# Side-chain substitutions in a minibinder for 6-carboxy-5,6,7,8-tetrahydropterin synthase

The target is 6-carboxy-5,6,7,8-tetrahydropterin synthase from Candidatus Hadarchaeia.

Target sequence: MLIEFTKGLGFSASHFIIGHKKCEHLHGHNWRVGVTVEGEPDERGLVVDFFDLESFLKSLCDSYDHRLLLPENNSSLKRLLEGESTRISVHGREFEFPSEDVVWLPVVNTTVEEFARVIADEMLRNLLPYPNVRRITVWVEESPGQSATEKRQVKA

Starting binder sequence: GMSPEEKLKEFERTLREVKRLFRKFKRQVPRMKNKKLARVQVRFIRKHIREQKKVKNLENIRRILLMIQELLAQ

A model of the two together, with the target as the first chain:
């Protein structure tokens, strides 16, 4: 049984892709996010509660919304100062932002592929108590026709 | 495997640990970066603990434990 939830969820965020000629310049997208849950219906005929699924995914999207997303694990990014302001250097270019506007992600680069991975890992974690869920698929759309899909199997 | 009596004893032991770790997680919520997500997680975990107090399924309570352990490890 496949349960698909794609309606109206996403976030507006800025980023850059380190090591990419054009996309290394600061810019942003209206990112869209969807999740598919595969599993067996329980005795009530339910695989997951759509309210829970929506609540988890919306809370994640809201945390990225109206923020600058930065890659925590990129070796070319240097953190020069961290306090009320975040100052960084990337290939000799320096940036400074209010720290409250920055969200660090555990990724090597802020690509649509890495966003799909991070969101899939979080959704898997939050759905662990569901005994009937077998697989979770997350897709993230950067712009129309440019998306990444990530799958996670639920162990046991 | 386990006898029904051994499963129930292990369930009760696991439920005690789930309650202990859930209290620890709840205490961290005011300091978490994504407080909205954390509050949703608290509501979700509470619902599943309440269900398992009735059903007493060992595998299900272990799934709740695993979720809380992973949340605390972040």
């Amino acid at each position: 049984m496949l349960i698909e939830f794609t309606k109206g969820l996403g976030f507006s965020a800025s980023h850059f892709i380190i090591g990419h000629k054009k996309c290394e310049h600061l810019h942003g997208h209206n990112w869209r996010v969807g999740v598919t849950v595969e599993g067996e219906p329980d005795e009530r005929g339910l695989v997951v509660d759509f309210f829970d699924l929506e609540s988890f995914l919306k809370s994640l999207c809201d945390s990225y919304d109206h923020r600058l997303l930065l890659p925590e694990n990129n070796s070319s990014l240097k953190r020069l100062l961290e306090g009320e302001s975040t100052r960084i250097s990337v290939h000799g270019r320096e940036f400074e932002f209010p720290s409250e506007d920055v969200v660090w992600l555990p990724v090597v680069n802020t690509t649509v592929e890495e966003f799909a991975r991070v969101i899939a890992d979080e959704m898997l974690r939050n759905l662990l108590p569901y005994p009937n869920v077998r697989r979770i698929t997350v897709w993230v759309e950067e712009s129309p026709g440019q998306s990444a899909t990530e799958k996670r199997q639920v162990k046991a | 495997g386990m006898s029904p009596e051994e499963k129930l004893k292990e369930f009760e032991r696991t439920l005690r640990e789930v309650k202990r770790l859930f209290r620890k997680f709840k205490r961290q919520v005011p300091r978490m970066k994504n407080k909205k997500l954390a509050r949703v997680q608290v509501r979700f975990i509470r619902k599943h603990i309440r269900e398992q107090k009735k059903v007493k399924n060992l595998e299900n309570i272990r799934r709740i434990l695993l979720m809380i352990q992973e949340l605390l490890a972040q």

All structures and binding effects described here are computed rather than measured.

## 1. N to S at position 34

With N to S at position 34, in a binder loop, recognition of the target is predicted to stay intact. Asparagine hydrogen-bonds to target S63 and the backbone of target S59, whereas the shorter serine only grazes both. Those bonds appear dispensable, and the starting design remains the current lead.

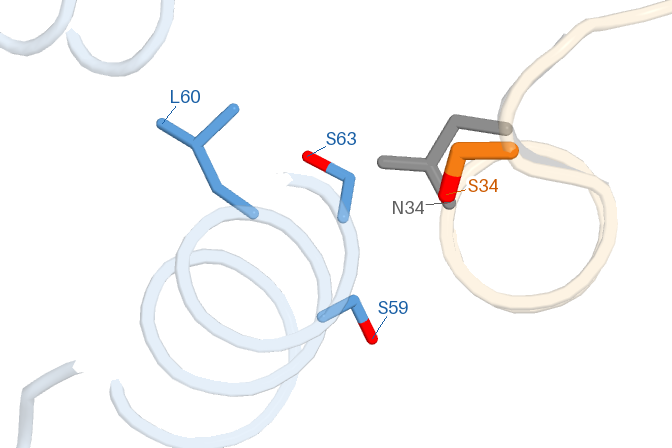
N to S at position 34, with the old side chain gray, the new one orange, and target S59, L60 and S63 blue. Dashes in these pictures mark polar contacts in a single prediction; a bond that most other predictions lack is treated as absent in the text.

## 2. E to S at position 70

The predicted effect of E to S at position 70, in helix 3, is favorable for binding. A salt bridge to target R125 becomes a hydrogen bond and packing there persists, while binder L66 loses contact with target L128. A small polar group may fit beside this arginine more easily. This variant becomes the current lead.

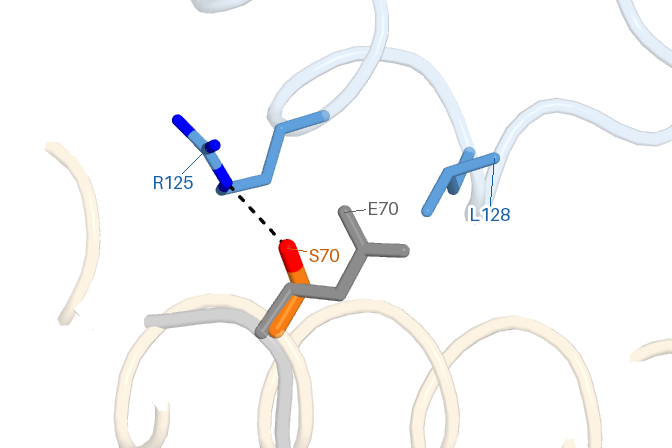
E to S at position 70, with target R125 and L128.

## 3. R to V at position 63

Our calculations indicate that R to V at position 63, in helix 3, strongly disfavors complex formation. Packing shifts from target P129 and P131 to L128 and P129, and binder M67 loses its contact with L128. A short, branched, nonpolar side chain may suit this helical site poorly. R63 stays.

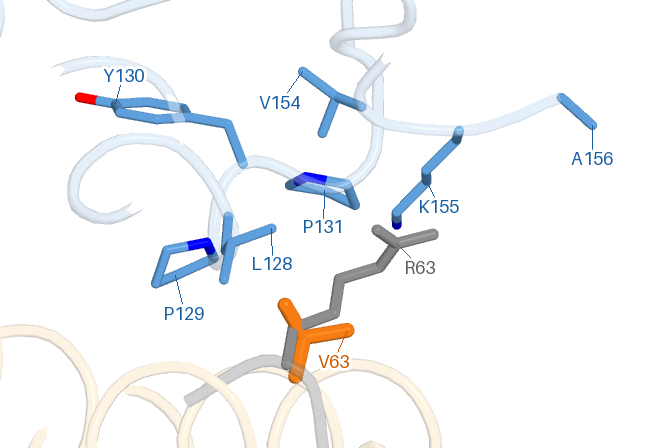
R to V at position 63, with target L128, P129 and P131.

## 4. I to V at position 64

In the variant with I to V at position 64, predicted recognition is about the same. Both side chains rest against target P129 from helix 3, so isoleucine's extra methyl group seems to add little. The current lead is unchanged.

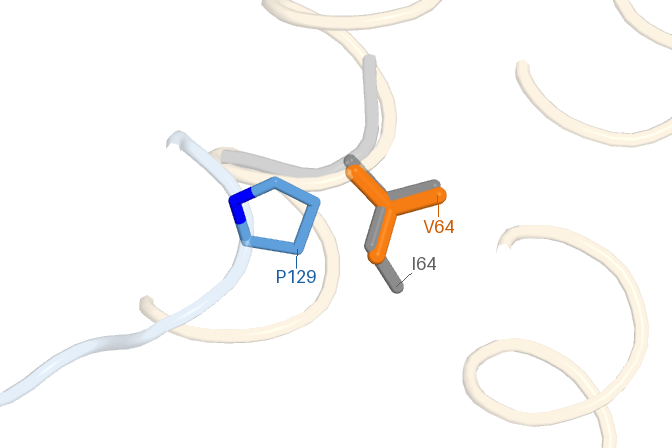
I to V at position 64, with target P129.

## 5. F to W at position 44

For F to W at position 44, in helix 2, the computed effect on binding is highly unfavorable. Phenylalanine lies against target D52, F56, P129 and Y130. Tryptophan trades P129 for L127 and adds a hydrogen bond to Y130, but binder L37 and Q41 lose packing against target E122 and F56, respectively. The larger ring probably displaces its helix, and the substitution is dropped.

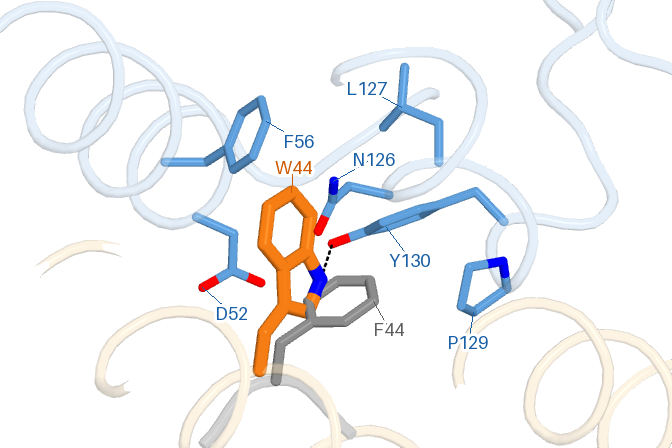
F to W at position 44, with target D52, F56, L127, P129 and Y130.

## 6. M to Y at position 67

The calculations suggest that M to Y at position 67, in helix 3, is neutral toward complex formation. Tyrosine keeps methionine's contacts with target N126, L128 and P129, reaches R125 and hydrogen-bonds to N126. Meanwhile, binder L37 and Q41 lose contact with target E122, and Q41 with target F56, perhaps cancelling the gain. M67 stays.

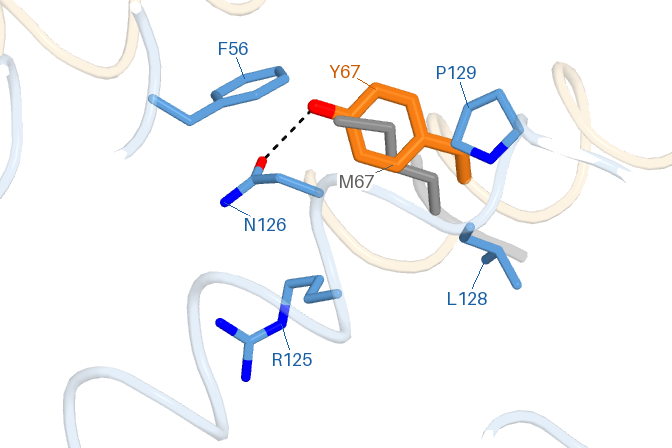
M to Y at position 67, with target R125, N126, L128 and P129.

## 7. K to I at position 47

With K to I at position 47, in helix 2, modelled recognition is preserved. Lysine forms salt bridges with target D49 and D52, while isoleucine makes no lasting contact. Water competes for charged groups, which may explain why these bridges count for little. The current lead keeps K47.

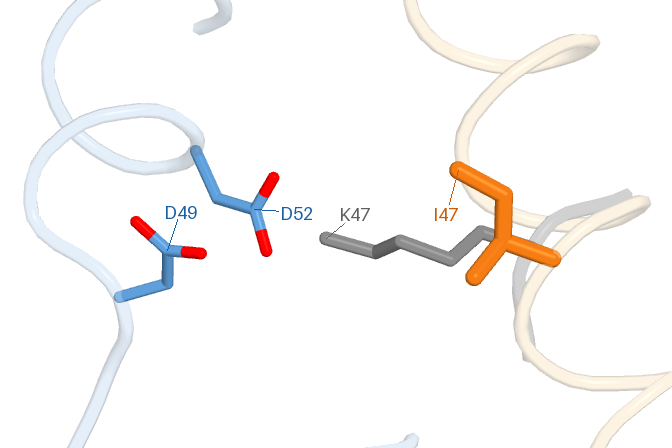
K to I at position 47, with target D49 and D52.

## 8. F to V at position 44

The expected effect of F to V at position 44 is favorable for binding. Valine gives up target P129 but still meets D52, F56 and Y130. Binder R43 now packs against target F51 and forms a salt bridge with D52, and binder H48 hydrogen-bonds to the target P129 backbone. Although binder Q41, R63 and Q74 each lose a contact, less bulk may let helix 2 settle better, consistent with the tryptophan result. This variant becomes the current lead, carrying S70 and V44.

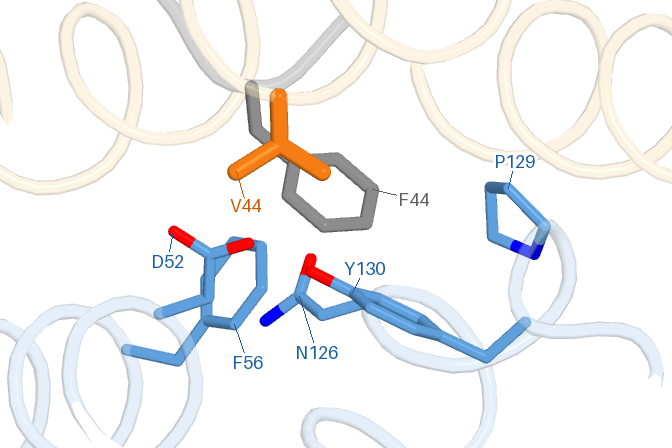
F to V at position 44, with target D52, F56, P129 and Y130.

## 9. N to D at position 34

Our calculations indicate that N to D at position 34 disfavors complex formation. Aspartate keeps the hydrogen bond to target S63 but loses the one to the S59 backbone. Since serine is tolerated without either bond, the likelier cause is the added negative charge near a target helix bearing D62. N34 stays.

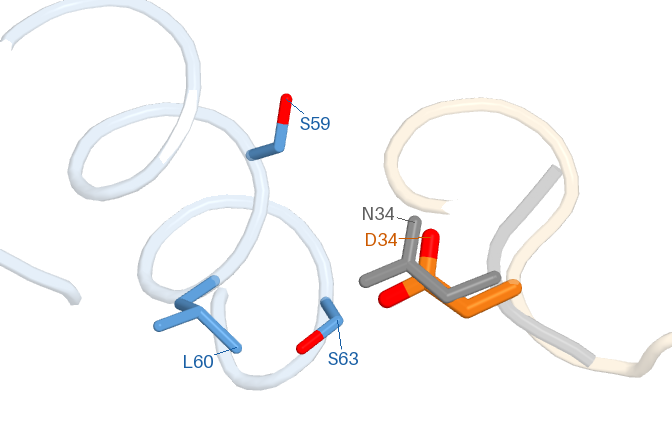
N to D at position 34, with target S59, L60 and S63.

## 10. H to L at position 48

In the variant with H to L at position 48, in helix 2, predicted recognition is poorer. Leucine still touches target P129, but loses histidine's hydrogen bond to that backbone and its packing against target Y130. A polar ring seems a better match for this target loop, and H48 is retained.

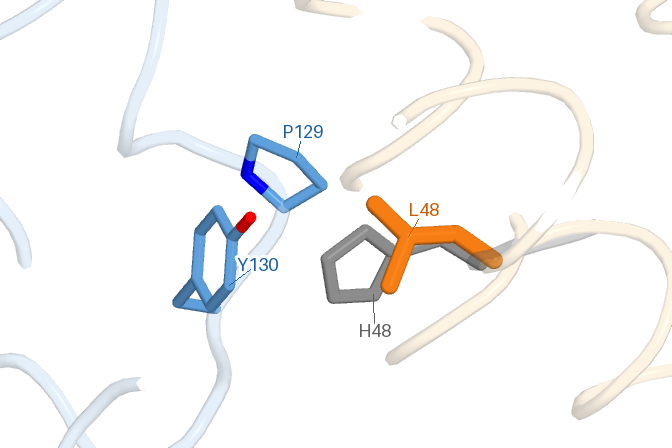
H to L at position 48, with target P129 and Y130.

## 11. L to Q at position 37

For L to Q at position 37, in helix 2, the computed effect on binding is neutral. Glutamine keeps contact with target S59 and L60, leaves F56 and hydrogen-bonds to N126. Binder Q41 takes up packing against F56, which may compensate. The current lead is unchanged.

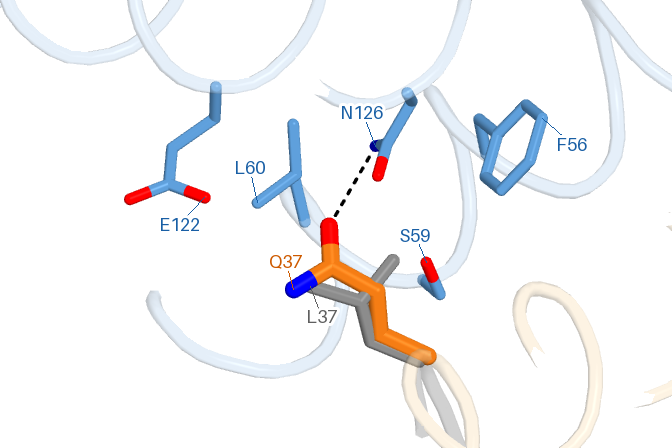
L to Q at position 37, with target F56, S59, L60 and N126.

## 12. L to F at position 37

By our calculations, L to F at position 37 disfavors complex formation. Phenylalanine keeps leucine's contacts with target F56, S59 and L60 and adds N126. However, binder E51 now approaches the like-charged target E43, and binder Q74 loses target R125. The ring may shift the binder in a way that flexible glutamine does not. L37 stays.

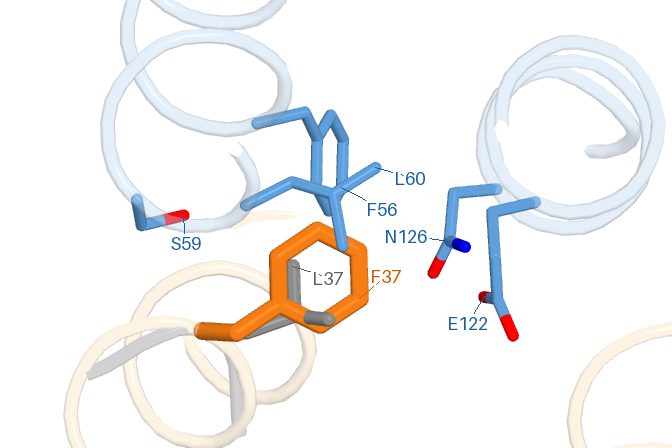
L to F at position 37, with target F56, S59, L60 and N126.

## 13. R to Q at position 63

With R to Q at position 63, recognition is predicted to hold steady. Arginine in the current lead rests on target P131, while glutamine only brushes target L128, P129, V154 and K155. Losing P131 is therefore unlikely to explain valine's penalty alone, and a flexible polar side chain may be enough here. The current lead keeps R63.

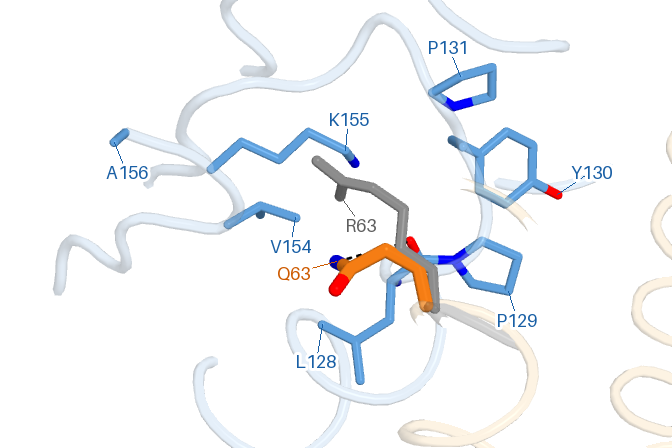
R to Q at position 63, with target L128, P129, P131, V154 and K155.

## 14. Q to M at position 41

The modelled effect of Q to M at position 41, in helix 2, is highly unfavorable for binding. Methionine packs against target F56 and N126 but loses glutamine's hydrogen bond to N126. Binder V44 also loses target D52, and binder H48 its bond to the target P129 backbone. Nonpolar packing apparently cannot replace the amide, so Q41 stays.

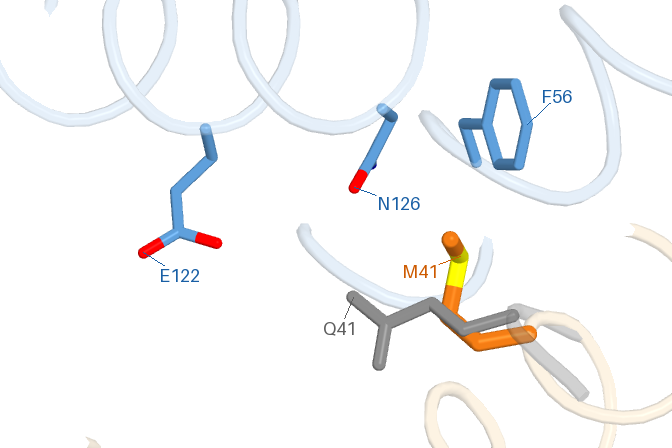
Q to M at position 41, with target F56, E122 and N126.

## 15. V to K at position 40

The calculations suggest that V to K at position 40, in helix 2, disfavors complex formation. Valine meets target S55 and F56, whereas lysine meets only S55, and binder R43 loses target F51. Binder R63 gains contacts elsewhere, but a charged side chain is probably a poor cover for the F56 ring. V40 is retained.

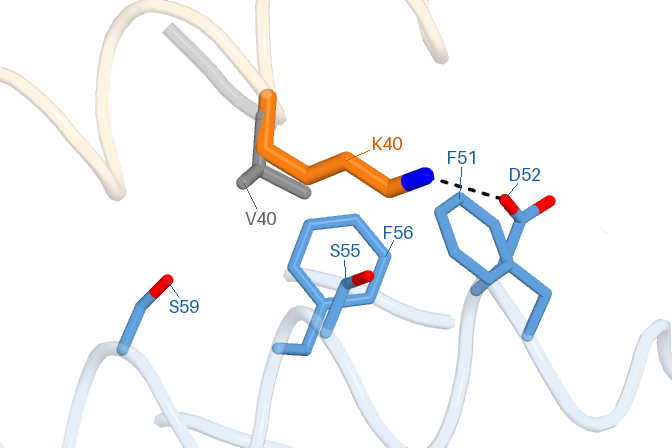
V to K at position 40, with target F51, S55 and F56.

## 16. L to I at position 71

In the variant with L to I at position 71, in helix 3, predicted recognition is better. Both isomers lie against target R125. Binder R63 gains contact with target K155, while binder L37, H48 and N60 each lose an interaction. These contacts do not explain the improvement. The variant becomes the current lead.

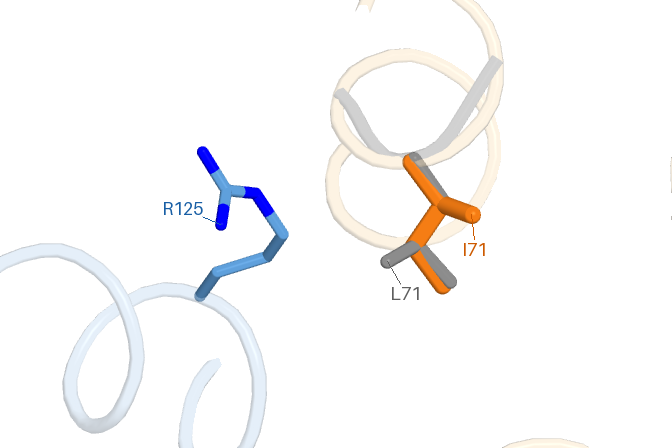
L to I at position 71, with target R125.

## What the predictions favor

The best design combines E to S at position 70, F to V at position 44 and L to I at position 71. It is predicted to bind far better than the start, with a confidently modelled interface.

Final binder sequence: GMSPEEKLKEFERTLREVKRLFRKFKRQVPRMKNKKLARVQVRVIRKHIREQKKVKNLENIRRILLMIQSILAQ

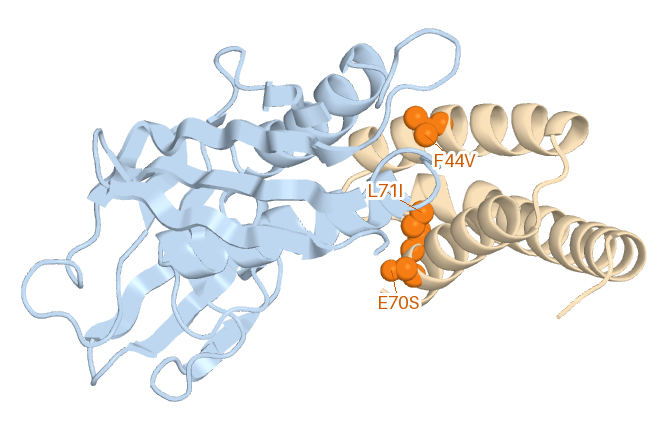
The final complex, with the target pale blue, the binder pale orange and the side chains that differ from the start as orange spheres.

Binder helices 2 and 3 carry the interface, covering the area around target F56 and the target stretch from E122 to Y130. On helix 2, the predictions favor compact nonpolar side chains at positions 40 and 44, a hydrogen-bonding glutamine at 41, histidine at 48, and leucine or glutamine at 37. On helix 3, they favor serine at 70 and isoleucine at 71 beside target R125, with a flexible polar residue at 63. Positions 47, 64 and 67 tolerate the substitutions tried.

The largest predicted penalties come from tryptophan at 44, methionine at 41 and valine at 63. The predictions also argue against aspartate at 34, phenylalanine at 37, lysine at 40 and leucine at 48. Overall, they favor matching each site's size and polarity over simply adding contacts.